# Nanobody design against a Pseudoalteromonas DUF7668 domain-containing protein

Target sequence: MDAIKDIENEHPIASHWRPIIKRAVDAFSQNDFGLSTPIENIKPIPVDIALANKSYVSDYGEVLISLPEDTWETSCARWMGDYWQIIVDLFTENEGRSDLVLNGRVMVKNGNISLEIGLIYVP

Starting nanobody, numbered sequentially rather than by an antibody scheme: QVQLVESGGGLVQAGGSLRLSCAASGSRLRVILNGWYRQAPGKQRELVATINLRGYTGYADSVKGRFTISRDNAKNTVYLQMNSLKPEDTAVYYCRHYLADRGDIFDYWGQGTQVTVSS

Predicted complex (target, then binder):
């Protein structure tokens, strides 16, 4: 499950990206939408993005939980020419699989992964 | 190709009101989050108000109870009603939209509109 550079189709999220994404969502599940403690391979989250995500999840009315393995069956990546756009299906305490997704971007430079956290929202 | 145009700024006396508008053109994309931001001289740009696609709003503490964000989806326009204006509200106000397009999210900023509140 390597990253696939295919501008026309969505593909599964690369296996070696999954632990990085899990760490971000674990922090969000503990109400840390700003990643107050930096996480390796994750870009600092702009304050406005962090506040927007915190507000959106609060307004949604559920509590995010750690990503189960089921998310990797439906979450996807798309090559955009110089980065991958990712969509990660989020899970909540009372729903399990929720309507929420996390948008993000992955860049790879010199073999190093850089995850840019985007918005949490209902598609 | 997407353009955001703010309007409604200007000079107003303290205690007065202004209504800012942010009209989007060139977009048929789904708006995920709308926001108003402001930047006073020598300060960082700060979030003022947000409205998400479900209609829920958030406000900076400094404007709660005085400012109201709203959206007219049919007109693709977001508004900021600013009441009880204070000199410290003086800033350039920017709208920002997050738009979804085929699994990606793009953000756009308007050009900004000046709001000046005189004492």
């Amino acid at each position: 499950m390597d990253a696939i550079k295919d501008i026309e189709n969505e593909h599964p999220i690369a296996s070696h990206w999954r632990p990085i994404i899990k760490r971000a969502v674990d922090a969000f599940s503990q109400n840390d939408f700003g990643l107050s403690t930096p996480i390796e391979n994750i870009k600092p989250i702009p304050v406005d993005i962090a506040l927007a995500n915190k507000s959106y999840v609060s307004d949604y009315g559920e509590v995010l939980i750690s990503l189960p393995e089921d998310t990797w069956e439906t979450s996807c990546a798309r090559w955009m020419g110089d980065y991958w756009q990712i969509i990660v299906d989020l899970f909540t305490e009372n729903e399990g699989r929720s309507d929420l997704v996390l948008n993000g971007r992955v860049m790879v430079k010199n073999g190093n992964i850089s995850l840019e956290i985007g918005l949490i929202y209902v598609p | 190709q997407v353009q955001l145009v703010e309007s409604g700024g200007g000079l107003v006396q303290a205690g007065g009101s202004l209504r800012l508008s942010c009209a989007a053109s060139g977009s048929r994309l789904r708006v995920i989050l709308n926001g108003w931001y402001r930047q006073a001289p020598g300060k960082q740009r700060e979030l003022v108000a947000t409205i998400n696609l479900r209609g829920y709003t958030g406000y900076a503490d400094s404007v709660k109870g005085r400012f109201t964000i709203s959206r007219d989806n049919a007109k693709n326009t977001v508004y900021l009603q600013m009441n009880s204006l204070k000199p410290e509200d003086t800033a350039v106000y920017y709208c920002r939209h997050y738009l979804a397009d085929r699994g990606d999210i793009f953000d756009y900023w308007g050009q900004g509109t000046q709001v000046t509140v005189s004492s």

All structures here are predictions, and every binding outcome is inferred from them rather than measured.

## The nonpolar patch around target Leu119

What happens with valine in place of the binder's Ile32 and glycine in place of its Tyr98?

Ile32, in CDR1, lies against target Leu119 and Tyr121, while Tyr98, in CDR3, meets target Ile49 and Leu119. The design scores far below the starting nanobody, the initial reference, and has no reliable binding position. Both changes remove bulk, which probably leaves Leu119 poorly covered.

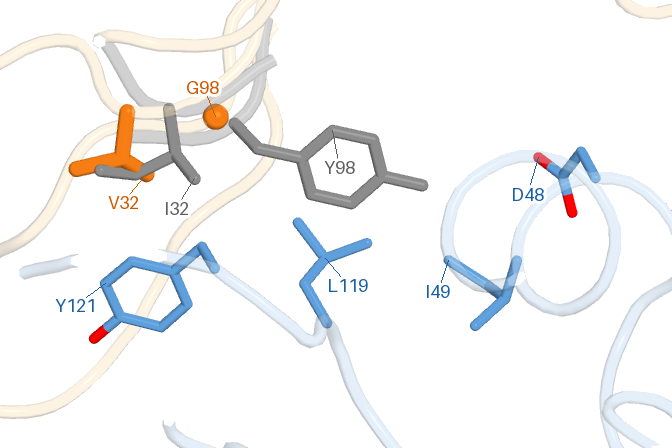
Glycine at binder position 98 and valine at 32 near target Asp48, Ile49, Leu119 and Tyr121, with old side chains gray, new ones orange and target residues blue. Only one of the repeated predictions is pictured each time, with dashes for its possible hydrogen bonds; the text counts only contacts that most of the models share.

What about valine in place of both Ile32 and Leu33?

These CDR1 neighbors share target Leu119, with Ile32 also reaching Tyr121 and Leu33 reaching Ala52. Computed binding goes down, and the nanobody's placement becomes uncertain. Valine is still hydrophobic but may be too short at either position.

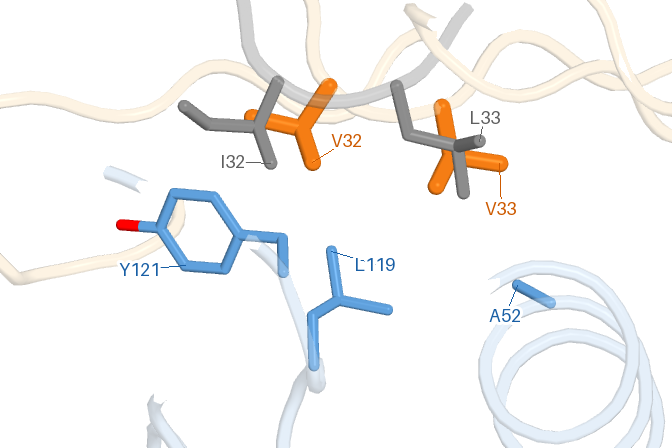
Valines at binder positions 32 and 33 near target Ala52, Leu119 and Tyr121.

## CDR2, CDR3 and the target's helices and strands

How does a design fare with isoleucine in place of Leu53, glutamate in place of Asp104 and arginine in place of Ile105?

Leu53, in CDR2, rests on target Tyr56. In CDR3, Asp104 hydrogen-bonds to target Tyr83, touches Gln85 and forms a salt bridge with Arg105. Ile105 contacts target Asn103, Leu119 and Tyr121, and its backbone bonds to Arg105. The combination is predicted to diminish binding greatly, leaving no dependable arrangement. The new arginine may repel the target's Arg105, though any of the changes could contribute.

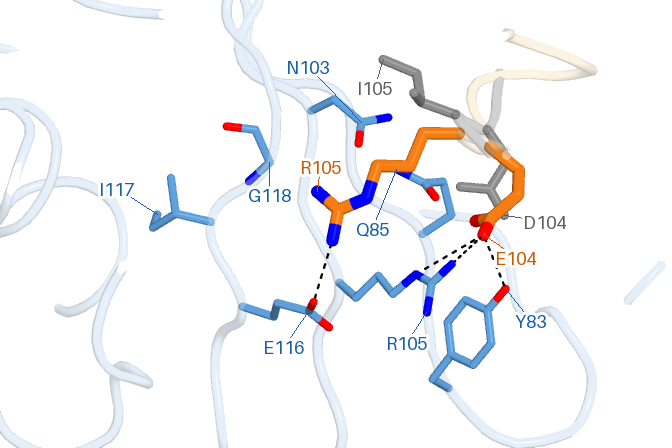
Arginine at binder position 105 and glutamate at 104 near target Tyr83, Gln85, Asn103 and Arg105.

What follows from valine in place of Leu53 and histidine in place of the binder's Tyr56?

Leu53 leans on the target's own Tyr56, and the binder's Tyr56 on target Asp59. The design scores about level with the reference and is not kept. Val53 only grazes its partner, while His56 retains the Asp59 contact, suggesting some tolerance along this helix.

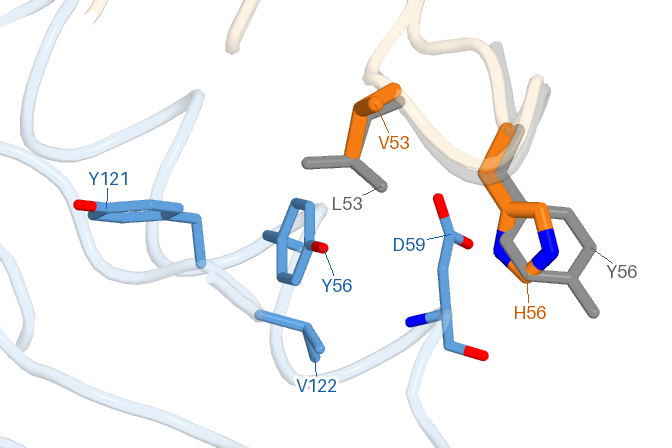
Histidine at binder position 56 and valine at 53 near target Tyr56 and Asp59.

What is the effect of isoleucine in place of Ala100 and asparagine in place of Arg102?

In CDR3, Ala100 just brushes target Tyr121, and Arg102 has no lasting partner. The pair is expected to enhance affinity, and this design becomes the reference. Ile100 now nestles against Tyr121, and the backbone of Asn102 hydrogen-bonds to target Arg78. Fuller coverage of the ring may help, as may removing a positive charge near Arg78.

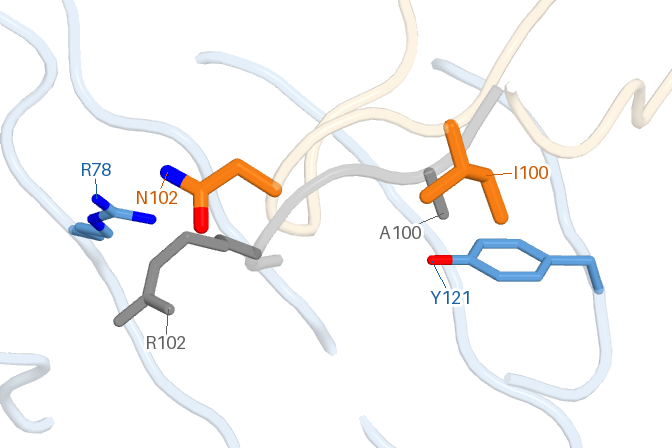
Asparagine at binder position 102 and isoleucine at 100 near target Arg78 and Tyr121.

How does the reference respond to glutamine in place of Asn52 and asparagine in place of Tyr98?

Asn52, in CDR2, now lightly touches target Ser55, Tyr56 and Asp59. Tyr98 hydrogen-bonds to target Asp48 and covers Ile49 and Leu119. Computed binding goes down sharply, with no convincing fit. Glutamine may crowd the helix, or asparagine may be too small to stand in for the ring.

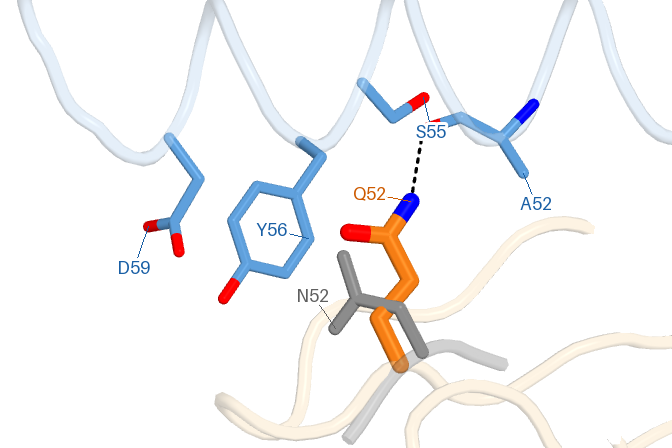
Glutamine at binder position 52 near target Ala52, Ser55, Tyr56 and Asp59.

What does threonine in place of Ile105 do alone?

Ile105 sits against target Asn103, Leu119 and Tyr121, with a backbone bond to Arg105. The design scores far below the reference and cannot be placed with confidence. With these neighbors, the interface seems to need the nonpolar surface that the smaller threonine gives up.

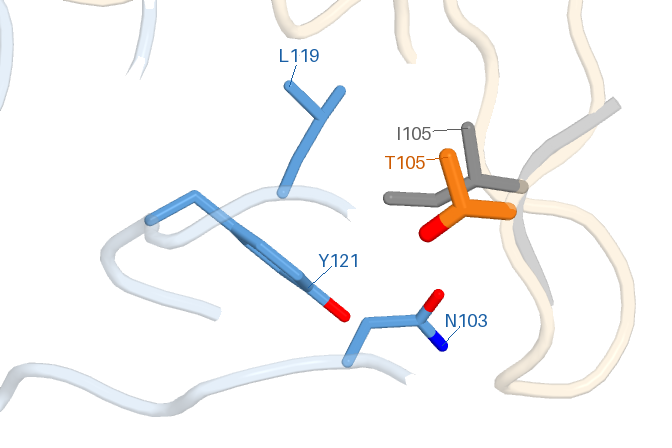
Threonine at binder position 105 near target Asn103, Leu119 and Tyr121.

What comes of methionine in place of Arg30, histidine in place of Tyr98 and tryptophan in place of Asp104?

Arg30, in CDR1, hydrogen-bonds to the backbone of target Val122. Tyr98 spans target Asp48, Ile49 and Leu119, while Asp104 engages Tyr83, Gln85 and Arg105. Together the changes are expected to reduce affinity severely, and no trustworthy complex emerges. Tryptophan cannot form the salt bridge and methionine cannot donate arginine's hydrogen bond, but the individual costs are unknown.

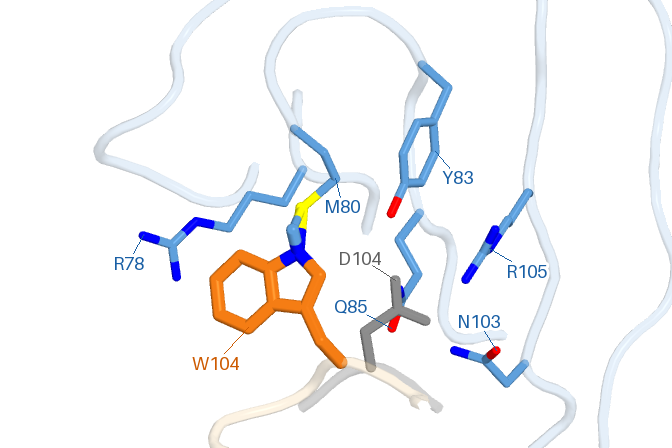
Tryptophan at binder position 104 near target Arg78, Tyr83, Gln85 and Arg105.

And phenylalanine in place of Asn52?

Asn52 skims target Ser55, Tyr56 and Asp59. This change is predicted to diminish binding greatly, and the nanobody's position is unresolved. A bulky, nonpolar ring probably fits poorly against this polar stretch of helix.

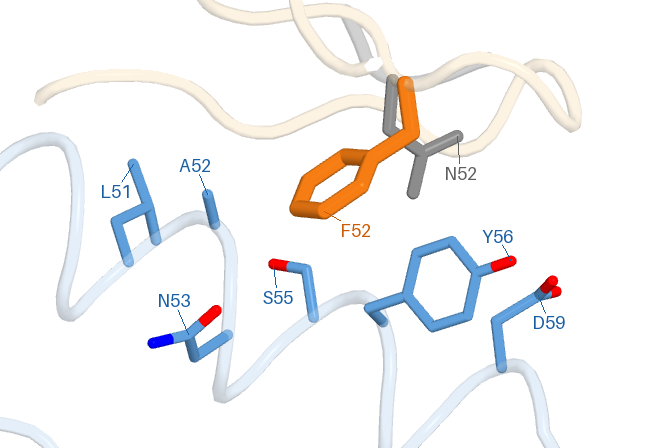
Phenylalanine at binder position 52 near target Ala52, Ser55, Tyr56 and Asp59.

## The helix from target Asp48 to Asp59

What happens with histidine in place of Arg96 and tryptophan in place of Tyr98?

Both CDR3 residues hold target Asp48, Arg96 by a salt bridge and Tyr98 by a hydrogen bond. Tyr98 also contacts Ile49 and Leu119. Computed binding goes down steeply. Trp98 keeps the nonpolar contacts but loses the hydrogen bond, and His96 finds no stable partner. Leaving Asp48 without these partners is the likely cost.

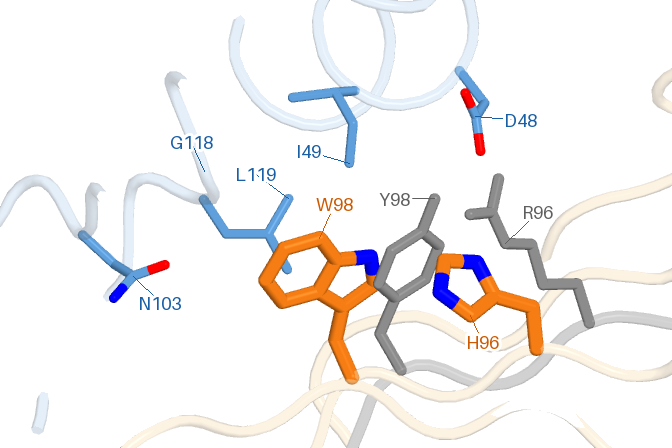
Tryptophan at binder position 98 and histidine at 96 near target Asp48, Ile49 and Leu119.

How does leucine in place of Asn52 compare?

Asn52 makes only glancing contact with target Ser55, Tyr56 and Asp59. The design scores far below the reference, without a credible binding position. Leucine is close to asparagine in shape, so polarity probably matters here as well as size.

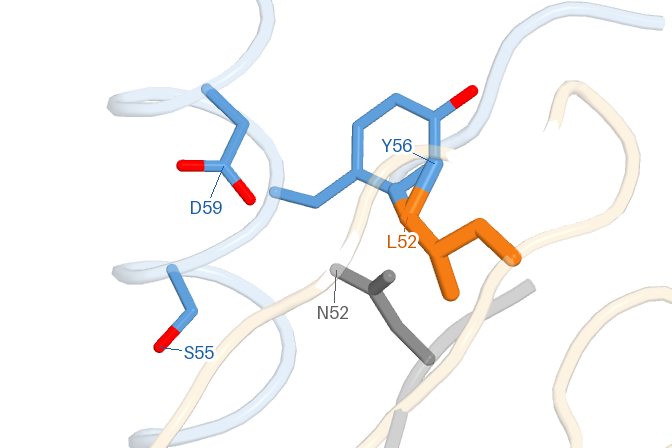
Leucine at binder position 52 near target Ser55, Tyr56 and Asp59.

What about glycine in place of Leu33?

Leu33 bridges target Ala52 and Leu119. The change is expected to reduce affinity substantially, and the fit becomes uncertain. Glycine likely leaves a cavity between the target's helix and strand, and may also loosen CDR1.

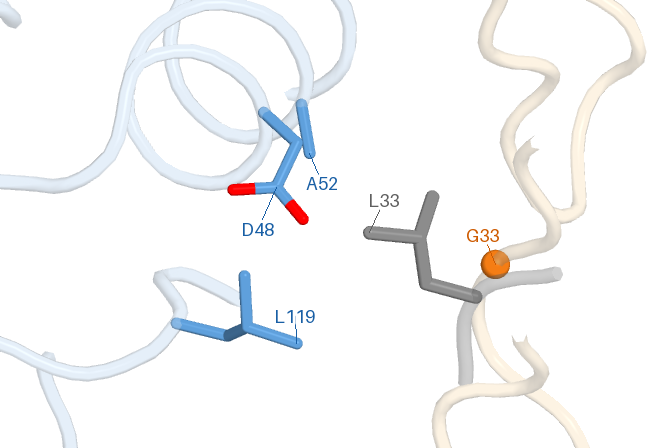
Glycine at binder position 33 near target Asp48, Ala52 and Leu119.

What results from asparagine in place of the binder's Tyr56 and phenylalanine in place of Gly58?

In CDR2, Tyr56 rests on target Asp59, and Gly58 makes no consistent contact. Computed binding goes down, so neither change is kept. Asn56 touches and hydrogen-bonds to Asp59, and Phe58 meets target Leu51. Binder Arg54 gains a salt bridge to Asp59 and Asp104 settles against target Tyr83, while Leu53 leaves target Tyr56. These mostly added contacts do not explain the decline.

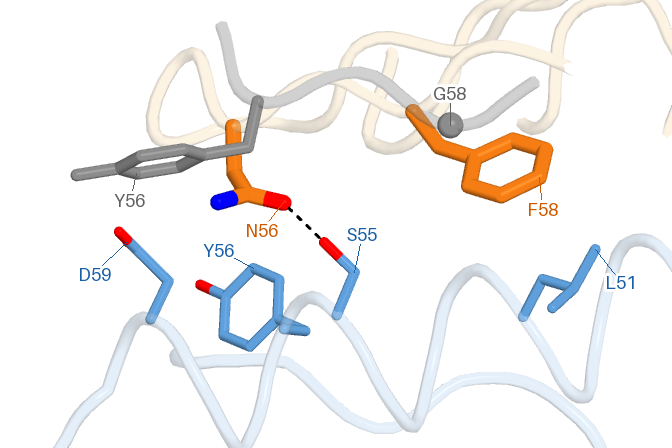
Asparagine at binder position 56 and phenylalanine at 58 near target Leu51, Ser55, Tyr56 and Asp59.

## Target Leu119, Leu51 and Asp59

How do methionine in place of Ile32, phenylalanine in place of Gly58 and threonine in place of Ile105 act together?

Ile32 and Ile105 both contact target Leu119 and Tyr121, and Ile105 also meets Asn103 and Arg105. Gly58 has no regular partner. The design scores above the reference and replaces it.

Met32 keeps isoleucine's contacts and extends to target Tyr56, while Phe58 covers Leu51. Thr105 leaves Tyr121 but hydrogen-bonds to Asn103, retaining Leu119 and the backbone bond to Arg105. Elsewhere, binder Leu33, Leu47 and Arg54 gain contact with target Asp48, Val47 and Asp59, respectively. Tyr98 slips off Leu119, and Gly103 loses its backbone bond to target Gln85. Since Thr105 alone scores far below the previous reference, Met32, Phe58 or both presumably supply the packing that accommodates it.

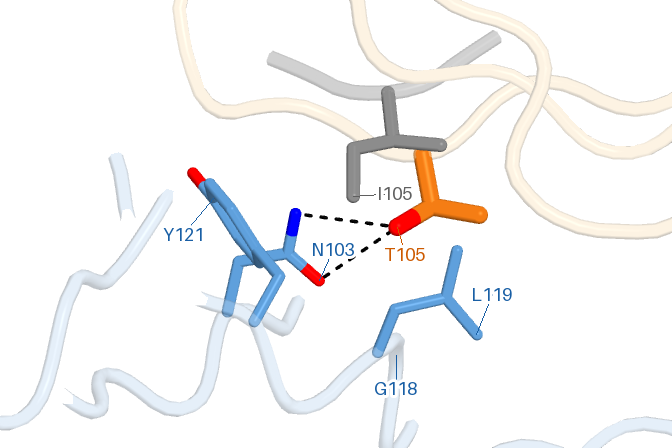
Threonine at binder position 105 near target Asn103, Gly118, Leu119 and Tyr121.

What does asparagine in place of the binder's Tyr56 do in this setting?

Tyr56 now hardly reaches target Asp59. The change is predicted to boost binding and is carried forward. Asn56 hydrogen-bonds to Asp59, and its short amide probably suits the carboxylate better than a loosely placed ring. The earlier pairing of Asn56 with Phe58 lacks Met32 and Thr105, so the benefit appears to depend on context.

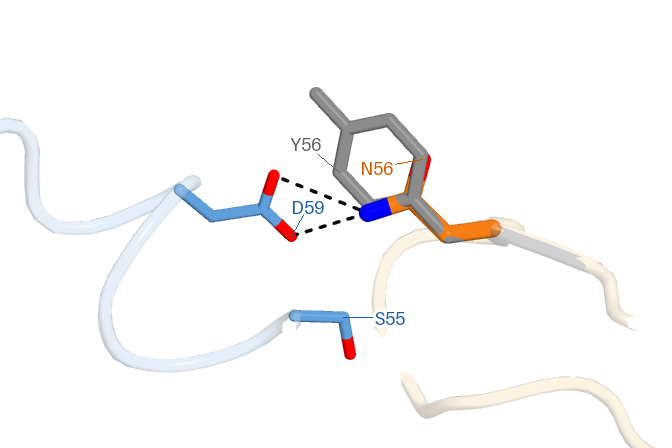
Asparagine at binder position 56 near target Ser55 and Asp59.

## The whole interface

The best design carries Met32, Asn56, Phe58, Ile100, Asn102 and Thr105. It scores far above the start, and its predicted interface is moderately confident.

Its sequence: QVQLVESGGGLVQAGGSLRLSCAASGSRLRVMLNGWYRQAPGKQRELVATINLRGNTFYADSVKGRFTISRDNAKNTVYLQMNSLKPEDTAVYYCRHYLIDNGDTFDYWGQGTQVTVSS

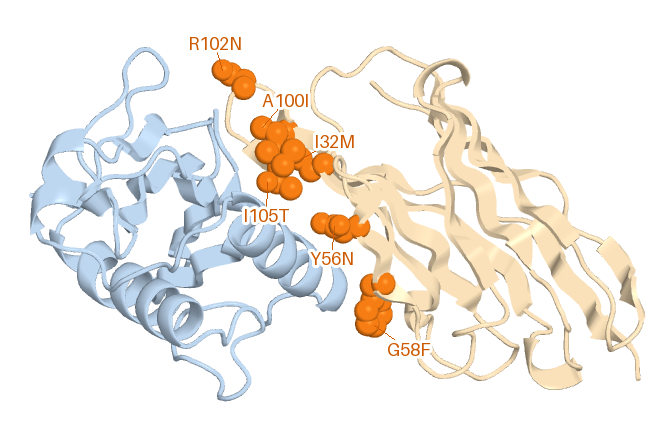
The complete complex, with the target pale blue, the binder pale orange and side chains that differ from the start as orange spheres.

What does this target want from a binder?

The predictions favor substantial nonpolar side chains over target Leu119, Tyr121 and the nearby helix, supplied by binder Met32, Leu33 and Ile100, with Phe58 on target Leu51. They also favor polar partners for the target's charges: Arg96, Tyr98 and framework Tyr37 at Asp48, Asp104 at Arg105, and Asn56 at Asp59. Binder position 52 appears to need a small polar residue, with asparagine ultimately hydrogen-bonding to target Ser55.

They argue against shortening binder residues 32 or 33 and against nonpolar bulk at 52. Every design that replaces Tyr98, Arg96 or Asp104 scores far below its reference, though always with other changes present. Thr105 and Asn56 are favored only alongside Met32 and Phe58, so neither should be assumed to help elsewhere.